# Mutating a minibinder against ribosomal protein uL14m

The target is the large ribosomal subunit protein uL14m from Protostomia.

Target sequence: MELVRLGLRGLHTSPPCSHIIKMSRLRVVDNSAIGKEAMAEGRPPKVIHVYTKTGVGTIGDKVLLAIKGEKKKGILVGVKKHQPPHVPKFDTNNVVLIDDAGTPLGTRIHAPVPHLLRTILKERTISKKSDYSKLIAIATRFV

Starting binder sequence: QLLEEIADIVASIIVELIDRQDNREEEGEEEELERRLIFILLRILDILMRIIRENNGDDDDDDDQ

Modelled complex:
Amino acid sequence: MELVRLGLRGLHTSPPCSHIIKMSRLRVVDNSAIGKEAMAEGRPPKVIHVYTKTGVGTIGDKVLLAIKGEKKKGILVGVKKHQPPHVPKFDTNNVVLIDDAGTPLGTRIHAPVPHLLRTILKERTISKKSDYSKLIAIATRFV
Amino acid sequence: QLLEEIADIVASIIVELIDRQDNREEEGEEEELERRLIFILLRILDILMRIIRENNGDDDDDDDQ
């Protein structure tokens, strides 16, 4: 019976959607002094709160971070669909450090950012929820 | 206002404890107790942030506060 060997190959799913939760480590992709130091020491920022109703963060969401013994805010600028087996979720999940006003702490973002991020941040700036115009301006590449 | 100050204090304690964990070279009873305290404080922070959101009338998911 060849039917038994067909299985349900159509049910093989892609890796789960990428999302950020508390205690995740993130890769800093700006040139902020504290971000560069944290990454160089092998101590990337750790999420202690996600500013969403569900506690789950995606592209453009704000997070509260623990970095080098300090409390900082960040904007998620990259979230990967799946993780390599070597556990480093922070290798593919990117953050840009900001102040309370939404102004980036660094002057450049050295990784490509999704086009969706630009759209999201522009909409939030227009609605006066925060001013992300400076963050958008320092992004060098959109994919 | 007062809840926001308490939430800030709780967050600052969490950050300090995480920094101590990152600088720790050995695992032990103190390391485990600190880890448990971090998770308790994270739960407290979530509760505080929920109350603050409700007090400010932020029912809209677009607020991103």

All structures and binding outcomes here are computed predictions, not experimental measurements.

## Trial 1: Ile18Pro + Asp22Asn

In the binder's first helix, Ile18 rests against target Lys46 and Ala66, while Asp22 forms a salt bridge with target Arg25 and a backbone hydrogen bond to Arg43. With both mutations in place, the target is predicted to be engaged far worse than by the starting design. Neither new residue holds a contact, and the pose shifts. Proline probably distorts the helix, and asparagine lacks the charge for a salt bridge.

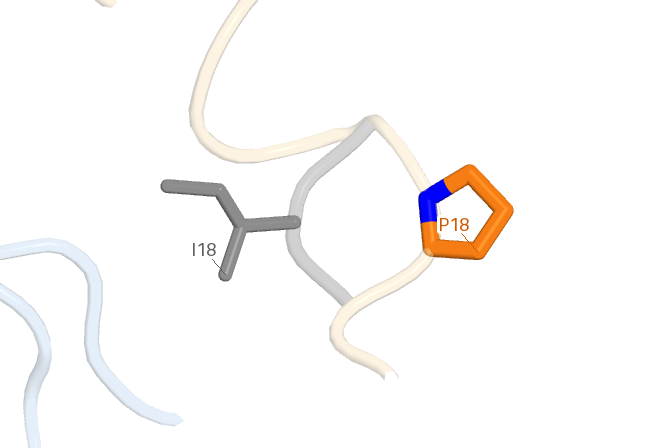
Ile18Pro with the earlier binder laid onto the variant's pose; old side chains are gray, new ones orange, and target residues, wherever drawn, blue. Throughout, dashed lines are the polar contacts of just the one model drawn; the discussion ignores those that don't recur across predictions.

## Trial 2: Ile38Ala + Leu42Ile

In the binder's second helix, Ile38 grazes target Met23, and Leu42 lies against Met23 and Ile48. Following these mutations, predicted binding is reduced. Ala38 makes no lasting contact, and Ile42 touches target Lys22 and Met23 but no longer packs against Ile48. The helix seems to cover this hydrophobic patch less fully.

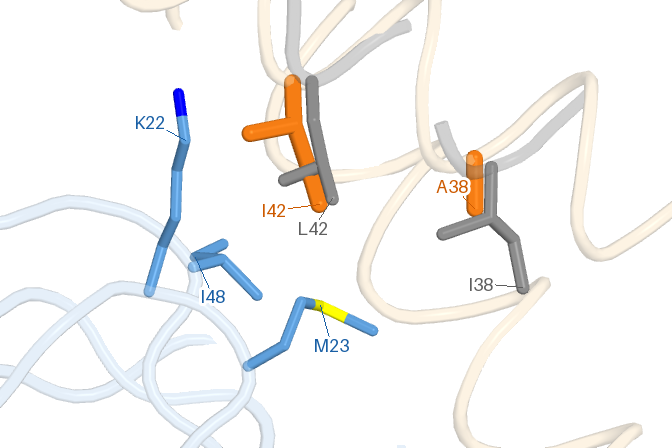
Ile38Ala + Leu42Ile beside target Lys22, Met23 and Ile48.

## Trial 3: Val15Lys + Asp22Glu

Binder Val15 nestles against target Ala66, Gly69, Glu70 and Lys71, and binder Asp22 engages target Arg25 and Arg43. The binder bearing both mutations is predicted to stick far worse than the starting design. It cannot be placed reliably, so its contacts are unknown. A long, charged lysine may fit poorly in the snug site beside target Lys71, though the glutamate could also contribute.

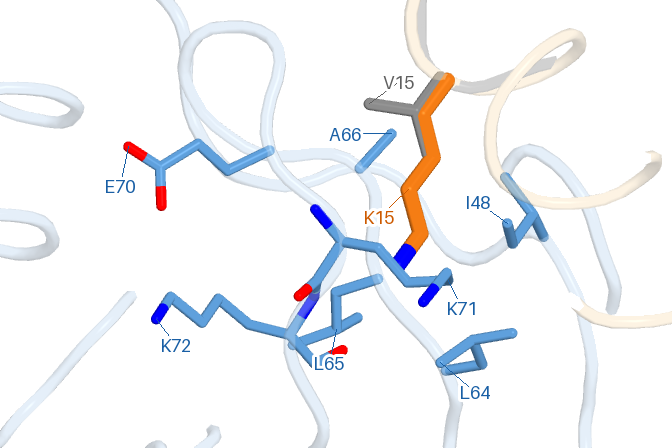
Val15Lys laid onto the earlier pose, near target Ala66, Glu70 and Lys71.

## Trial 4: Ala11Phe + Gln65Val

Binder Ala11 only brushes target Ile48, Leu64 and Lys71, and the binder's terminal Gln65 has no settled partner. Once these mutations are in the sequence, affinity is expected to be lower. Phe11 presses against target Ile48, Leu64, Ala66, Glu70 and Lys71, while binder Asp19 loses its hydrogen bond to the backbone of target Gly69. The bulky ring may disturb how the helix sits, although the tail mutation cannot be ruled out.

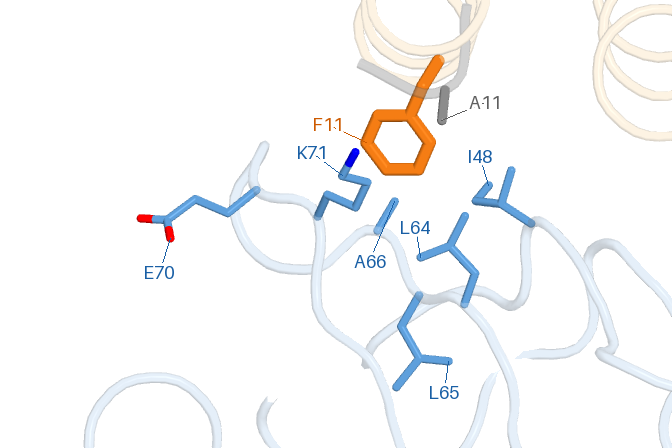
Ala11Phe among target Ile48, Leu64, Ala66, Glu70 and Lys71.

## Trial 5: Ile14Val + Ile18Leu

Binder Ile14 leans on target Ile48, and binder Ile18 on target Lys46 and Ala66. For the binder carrying both mutations, the modelled association is about on par with the starting design, which is kept. Both residues retain their partners and Leu18 also reaches target Met23, while the hydrogen bond to target Gly69 disappears. These positions appear to tolerate modest changes in hydrophobic shape.

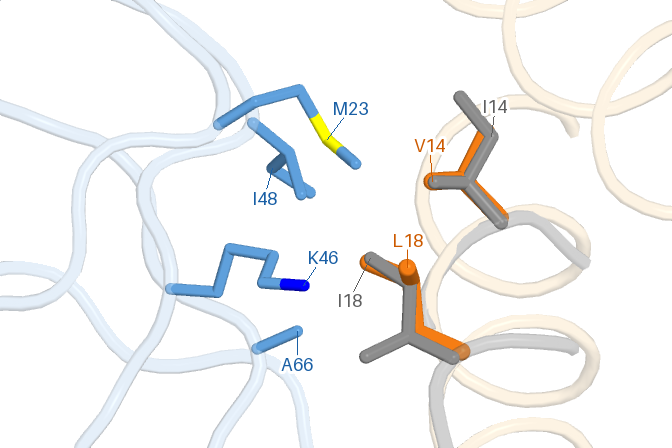
Ile14Val + Ile18Leu with target Met23, Lys46, Ile48 and Ala66.

## Trial 6: Val15Leu + Ile18Asn

Binder Val15 and Ile18 both touch target Ala66, with Val15 also covering Gly69 through Lys71 and Ile18 reaching Lys46. If these mutations are made, binding is predicted to be severely compromised. Asn18 exchanges packing for a hydrogen bond to target Lys46, and binder Leu15 and Asp19 both lose target Gly69. A polar residue at 18 probably sacrifices hydrophobic burial, and the larger leucine may push the target loop away.

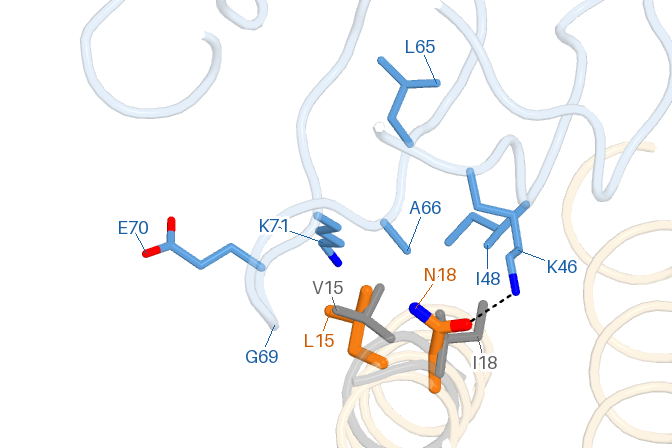
Val15Leu + Ile18Asn near target Lys46, Ala66, Gly69 and Lys71.

## Trial 7: Ser12Asp + Ile18Met

Binder Ser12 just reaches target Lys71, and binder Ile18 sits on target Lys46 and Ala66. With both mutations in place, the target is predicted to be engaged about as well as by the starting design, which stays. Asp12 forms a salt bridge with Lys71 and Met18 meets target Met23, Lys46 and Ile48, but the hydrogen bond to target Gly69 is lost. Methionine, like leucine, plausibly supplies enough nonpolar bulk.

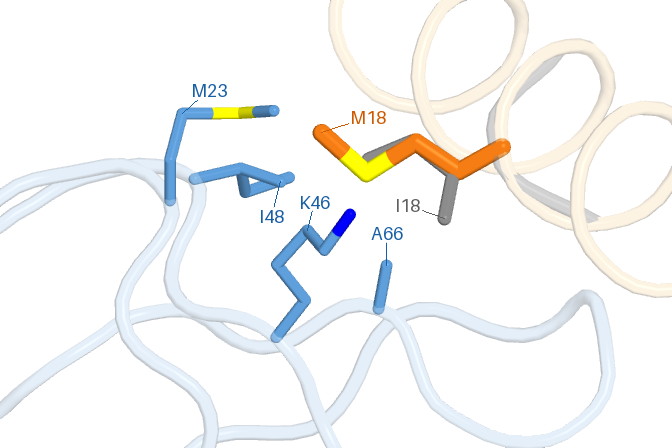
Ile18Met beside target Met23, Lys46, Ile48 and Ala66.

## Trial 8: Asp19Tyr + Asn23His

Binder Asp19 touches target Gly69 and hydrogen-bonds to its backbone, while binder Asn23 hydrogen-bonds to target Arg43. Following these mutations, predicted binding is enhanced, and both are carried forward. Tyr19 lies against target Lys68 and Gly69, and His23 against Arg43. Elsewhere, binder Asp22 settles against Arg43, Ile38 closes on target Met23, and Arg53 hydrogen-bonds to the backbone of target Thr52. Flat rings may suit the long lysine and arginine side chains of these loops, though neither mutation can be credited alone.

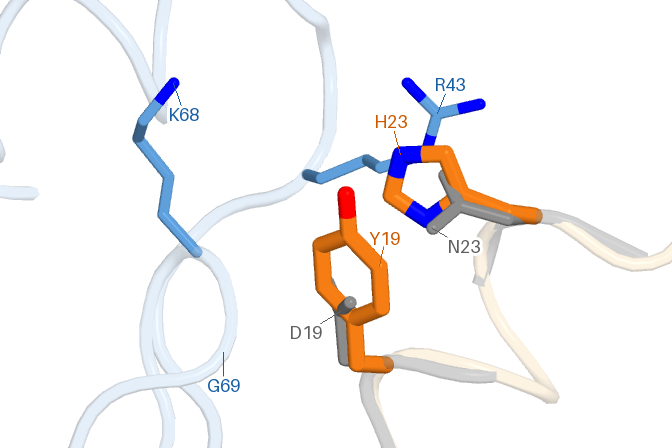
Asp19Tyr + Asn23His with target Arg43, Lys68 and Gly69.

## Trial 9: Ser12Asp + Asp60Glu

In the best design so far, Ser12 hydrogen-bonds to target Lys71, and Asp60 in the tail has no stable contact. The binder bearing both mutations is predicted to stick about equally well, and they are not kept. Asp12 makes a salt bridge with Lys71, Glu60 skims target Lys129, and the hydrogen bond to target Thr52 goes. Exchanging one polar interaction with Lys71 for another seems to gain little.

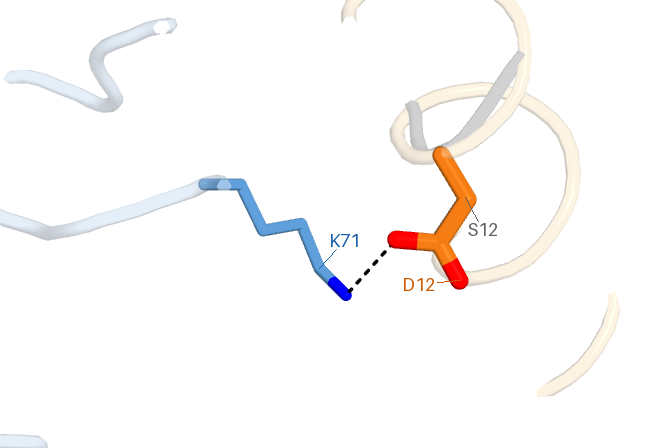
Ser12Asp next to target Lys71.

## Trial 10: Val15Lys + His23Asp

Binder Val15 fills the site formed by target Ala66 and Gly69 through Lys71, and binder His23 rests on target Arg43. Once these mutations are in the sequence, affinity is expected to be much lower. No dependable pose emerges. This echoes trial 3 with a different second mutation, strengthening the suspicion that lysine does not fit at 15, although removing the histidine ring may also hurt.

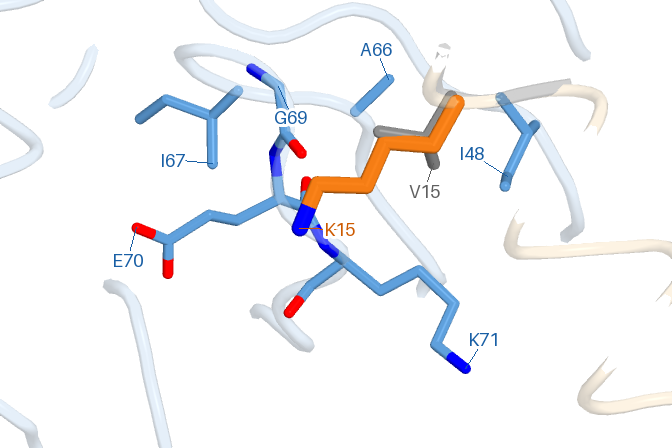
Val15Lys superimposed on the earlier pose, near target Ala66, Gly69, Glu70 and Lys71.

## Trial 11: Asp22Glu + Leu45Ala

Binder Asp22 holds target Arg25 and Arg43, while binder Leu45 lightly touches target Ile48 and His49. For the binder carrying both mutations, the computed association is disfavored relative to the best design so far. Glu22 preserves the aspartate's interactions, but Ala45 falls out of contact and the hydrogen bond to target Thr52 is lost. The cost may come from less nonpolar cover at 45, a more flexible acid at 22, or both.

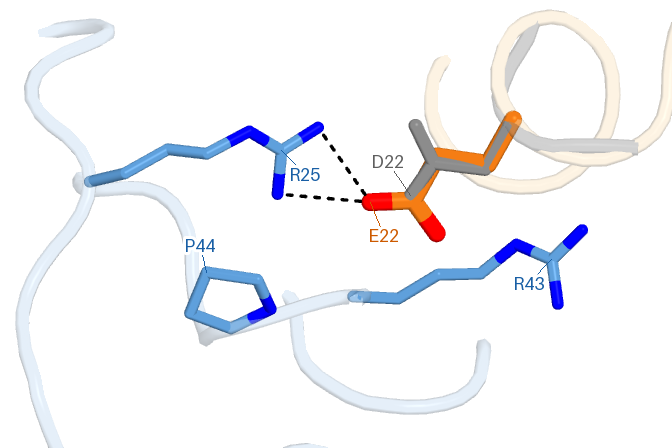
Asp22Glu with target Arg25, Arg43 and Pro44.

## Trial 12: Ser12Tyr + Asp22Gln

Binder Ser12 hydrogen-bonds to target Lys71, and binder Asp22 pairs with target Arg25 while touching Arg43. If these mutations are made, binding is predicted to be compromised. Tyr12 leans on Lys71 without the hydrogen bond. Gln22 keeps Arg43 but gives up the salt bridge, and binder Ile18 moves from target Lys46 to Met23. The missing negative charge is a plausible cause, though it is not isolated.

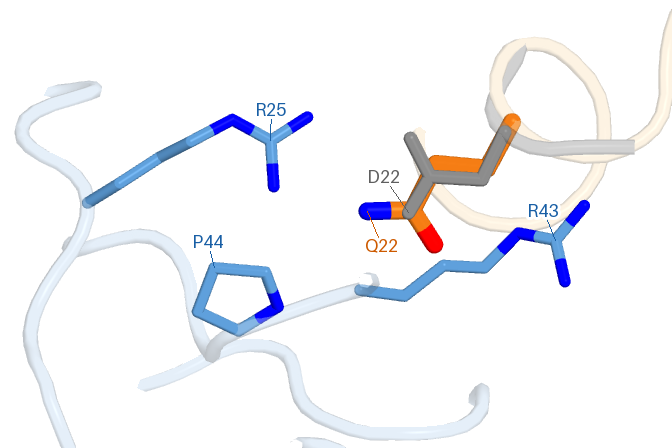
Asp22Gln beside target Arg25, Arg43 and Pro44.

## Trial 13: Ile14Gln + Ile18Val

Binder Ile14 and Ile18 together cover Lys46, Ile48 and Ala66 on the target's strands. With both mutations in place, the target is predicted to be engaged far worse than by the best design so far. The binder's placement is too uncertain to assign contacts. Making one residue polar while shortening its neighbor probably erodes the hydrophobic center of the interface.

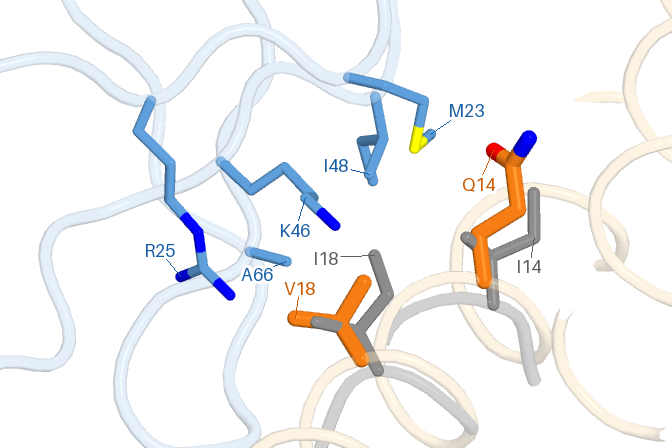
Ile14Gln + Ile18Val near target Met23, Lys46, Ile48 and Ala66.

## Trial 14: Leu45Trp + Asp62Thr

Binder Leu45 grazes target Ile48 and His49, and Asp62 in the binder's tail has no regular partner. Following these mutations, predicted binding is reduced. Trp45 hydrogen-bonds to His49 and presses on it and on target Leu64, Thr62 stays free, and the hydrogen bond to target Thr52 disappears. The added contacts do not explain the decline; perhaps the large ring nudges the second helix aside.

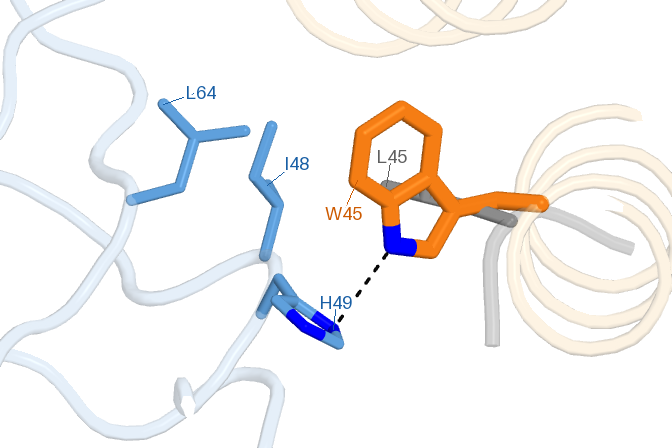
Leu45Trp with target Ile48, His49 and Leu64.

## Trial 15: Asp22Ala + Met49Asn

Binder Asp22 engages target Arg25 and Arg43, and binder Met49 lies on target His49. The binder bearing both mutations is predicted to stick worse than the best design so far. Ala22 retains only the backbone hydrogen bond to Arg43, while Asn49 stays against His49 and hydrogen-bonds to it. Binder Ile18, Ile38 and Arg53 also lose contacts. The new hydrogen bond apparently cannot offset the lost salt bridge and looser packing.

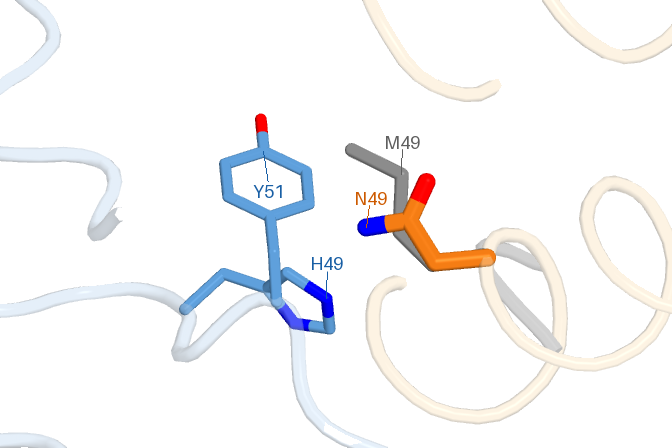
Met49Asn beside target His49 and Tyr51.

## Trial 16: Gln1Ser + Asp46Gly

Binder Gln1 makes no persistent contact, while binder Asp46 has a salt bridge with target Lys22 and a hydrogen bond to target His49. Once these mutations are in the sequence, affinity is expected to be higher, and both are carried forward. Ser1 remains free and Gly46 hardly reaches His49, but binder Leu42 gains a backbone hydrogen bond to Lys22, and Leu45 now packs against target Ile48. Removing the side chain at 46 may let the second helix settle closer, although a contribution from Ser1 is not excluded.

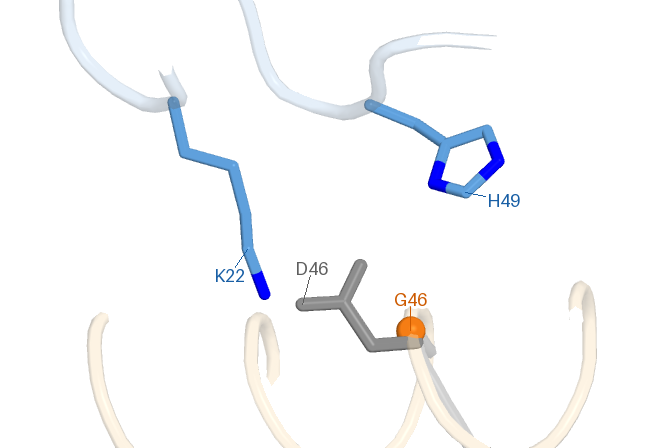
Asp46Gly with target Lys22 and His49.

## Trial 17: Ser12Asp + Asp60Glu

In the updated binder, Ser12 makes only glancing contact with target Lys71, as does Asp60 with target Lys129. For the binder carrying both mutations, the modelled association is roughly on par with the best design so far, which is retained. Asp12 forms a salt bridge with Lys71, binder Asp64 forms another with target Lys62, and Glu60 drifts free. These charge pairs may barely repay the cost of shedding water.

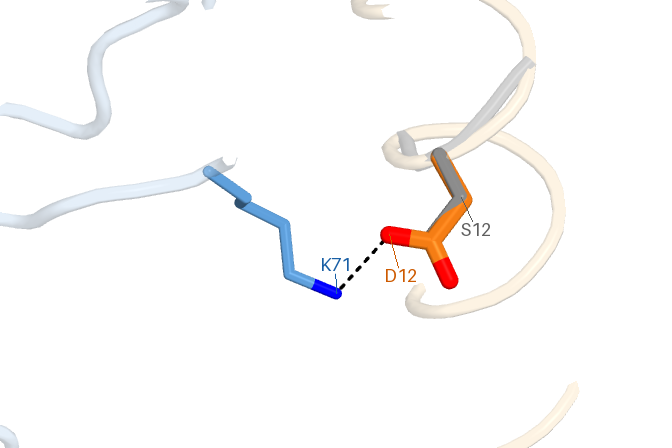
Ser12Asp alongside target Lys71.

## Trial 18: Ala11Gln + Val15His

Binder Ala11 now rests on target Lys71, and binder Val15 still occupies its site against target Ala66 and Gly69 through Lys71. If these mutations are made, binding is predicted to be badly compromised. No trustworthy pose is found. Larger, polar side chains probably lack room where the first helix runs close to the target.

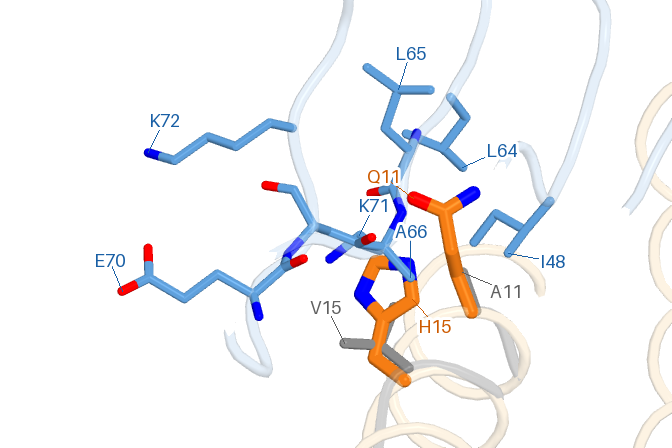
Ala11Gln + Val15His laid onto the earlier pose, near target Ile48, Leu64, Ala66 and Lys71.

## The final design and what the target wants

The overall best design carries Gln1Ser + Asp19Tyr + Asn23His + Asp46Gly, from trials 8 and 16. It is predicted to bind far better than the starting design, with a confidently modelled interface.

Final binder sequence: SLLEEIADIVASIIVELIYRQDHREEEGEEEELERRLIFILLRILGILMRIIRENNGDDDDDDDQ

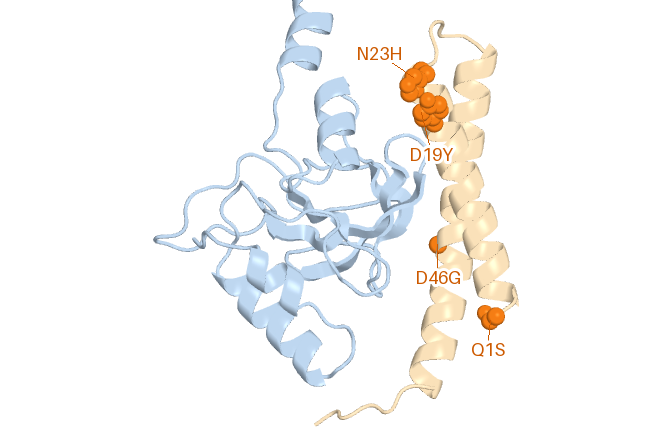
The whole final complex, with the target pale blue, the binder pale orange, and side chains that differ from the start as orange spheres.

Because the mutations come in pairs, preferences at single positions are inferences. The predictions favor a hydrophobic center on the first helix: compact valine at 15 against target Ala66 and Gly69 through Lys71, isoleucine or valine at 14 over target Ile48, and isoleucine, leucine or methionine at 18 by target Lys46. Around it, they favor small alanine at 11, aspartate at 22 for target Arg25, and rings at 19 and 23 against target Lys68 and Arg43. Binder Asp8 keeps a salt bridge with target Lys71, but its value is untested.

On the second helix, the predictions favor nonpolar Ile38, Phe39, Leu42, Leu45 and Met49 over target Met23, Ile48 and His49, with glycine at 46 apparently leaving room.

They disfavor designs with larger residues at 11 or 15, polar ones at 14 or 18, proline at 18, replacements for Asp22, or alanine or tryptophan at 45. Although this target surface is rich in lysine and arginine, extra salt bridges from position 12 or the tail bring no clear predicted gain, and a close fit appears to matter more.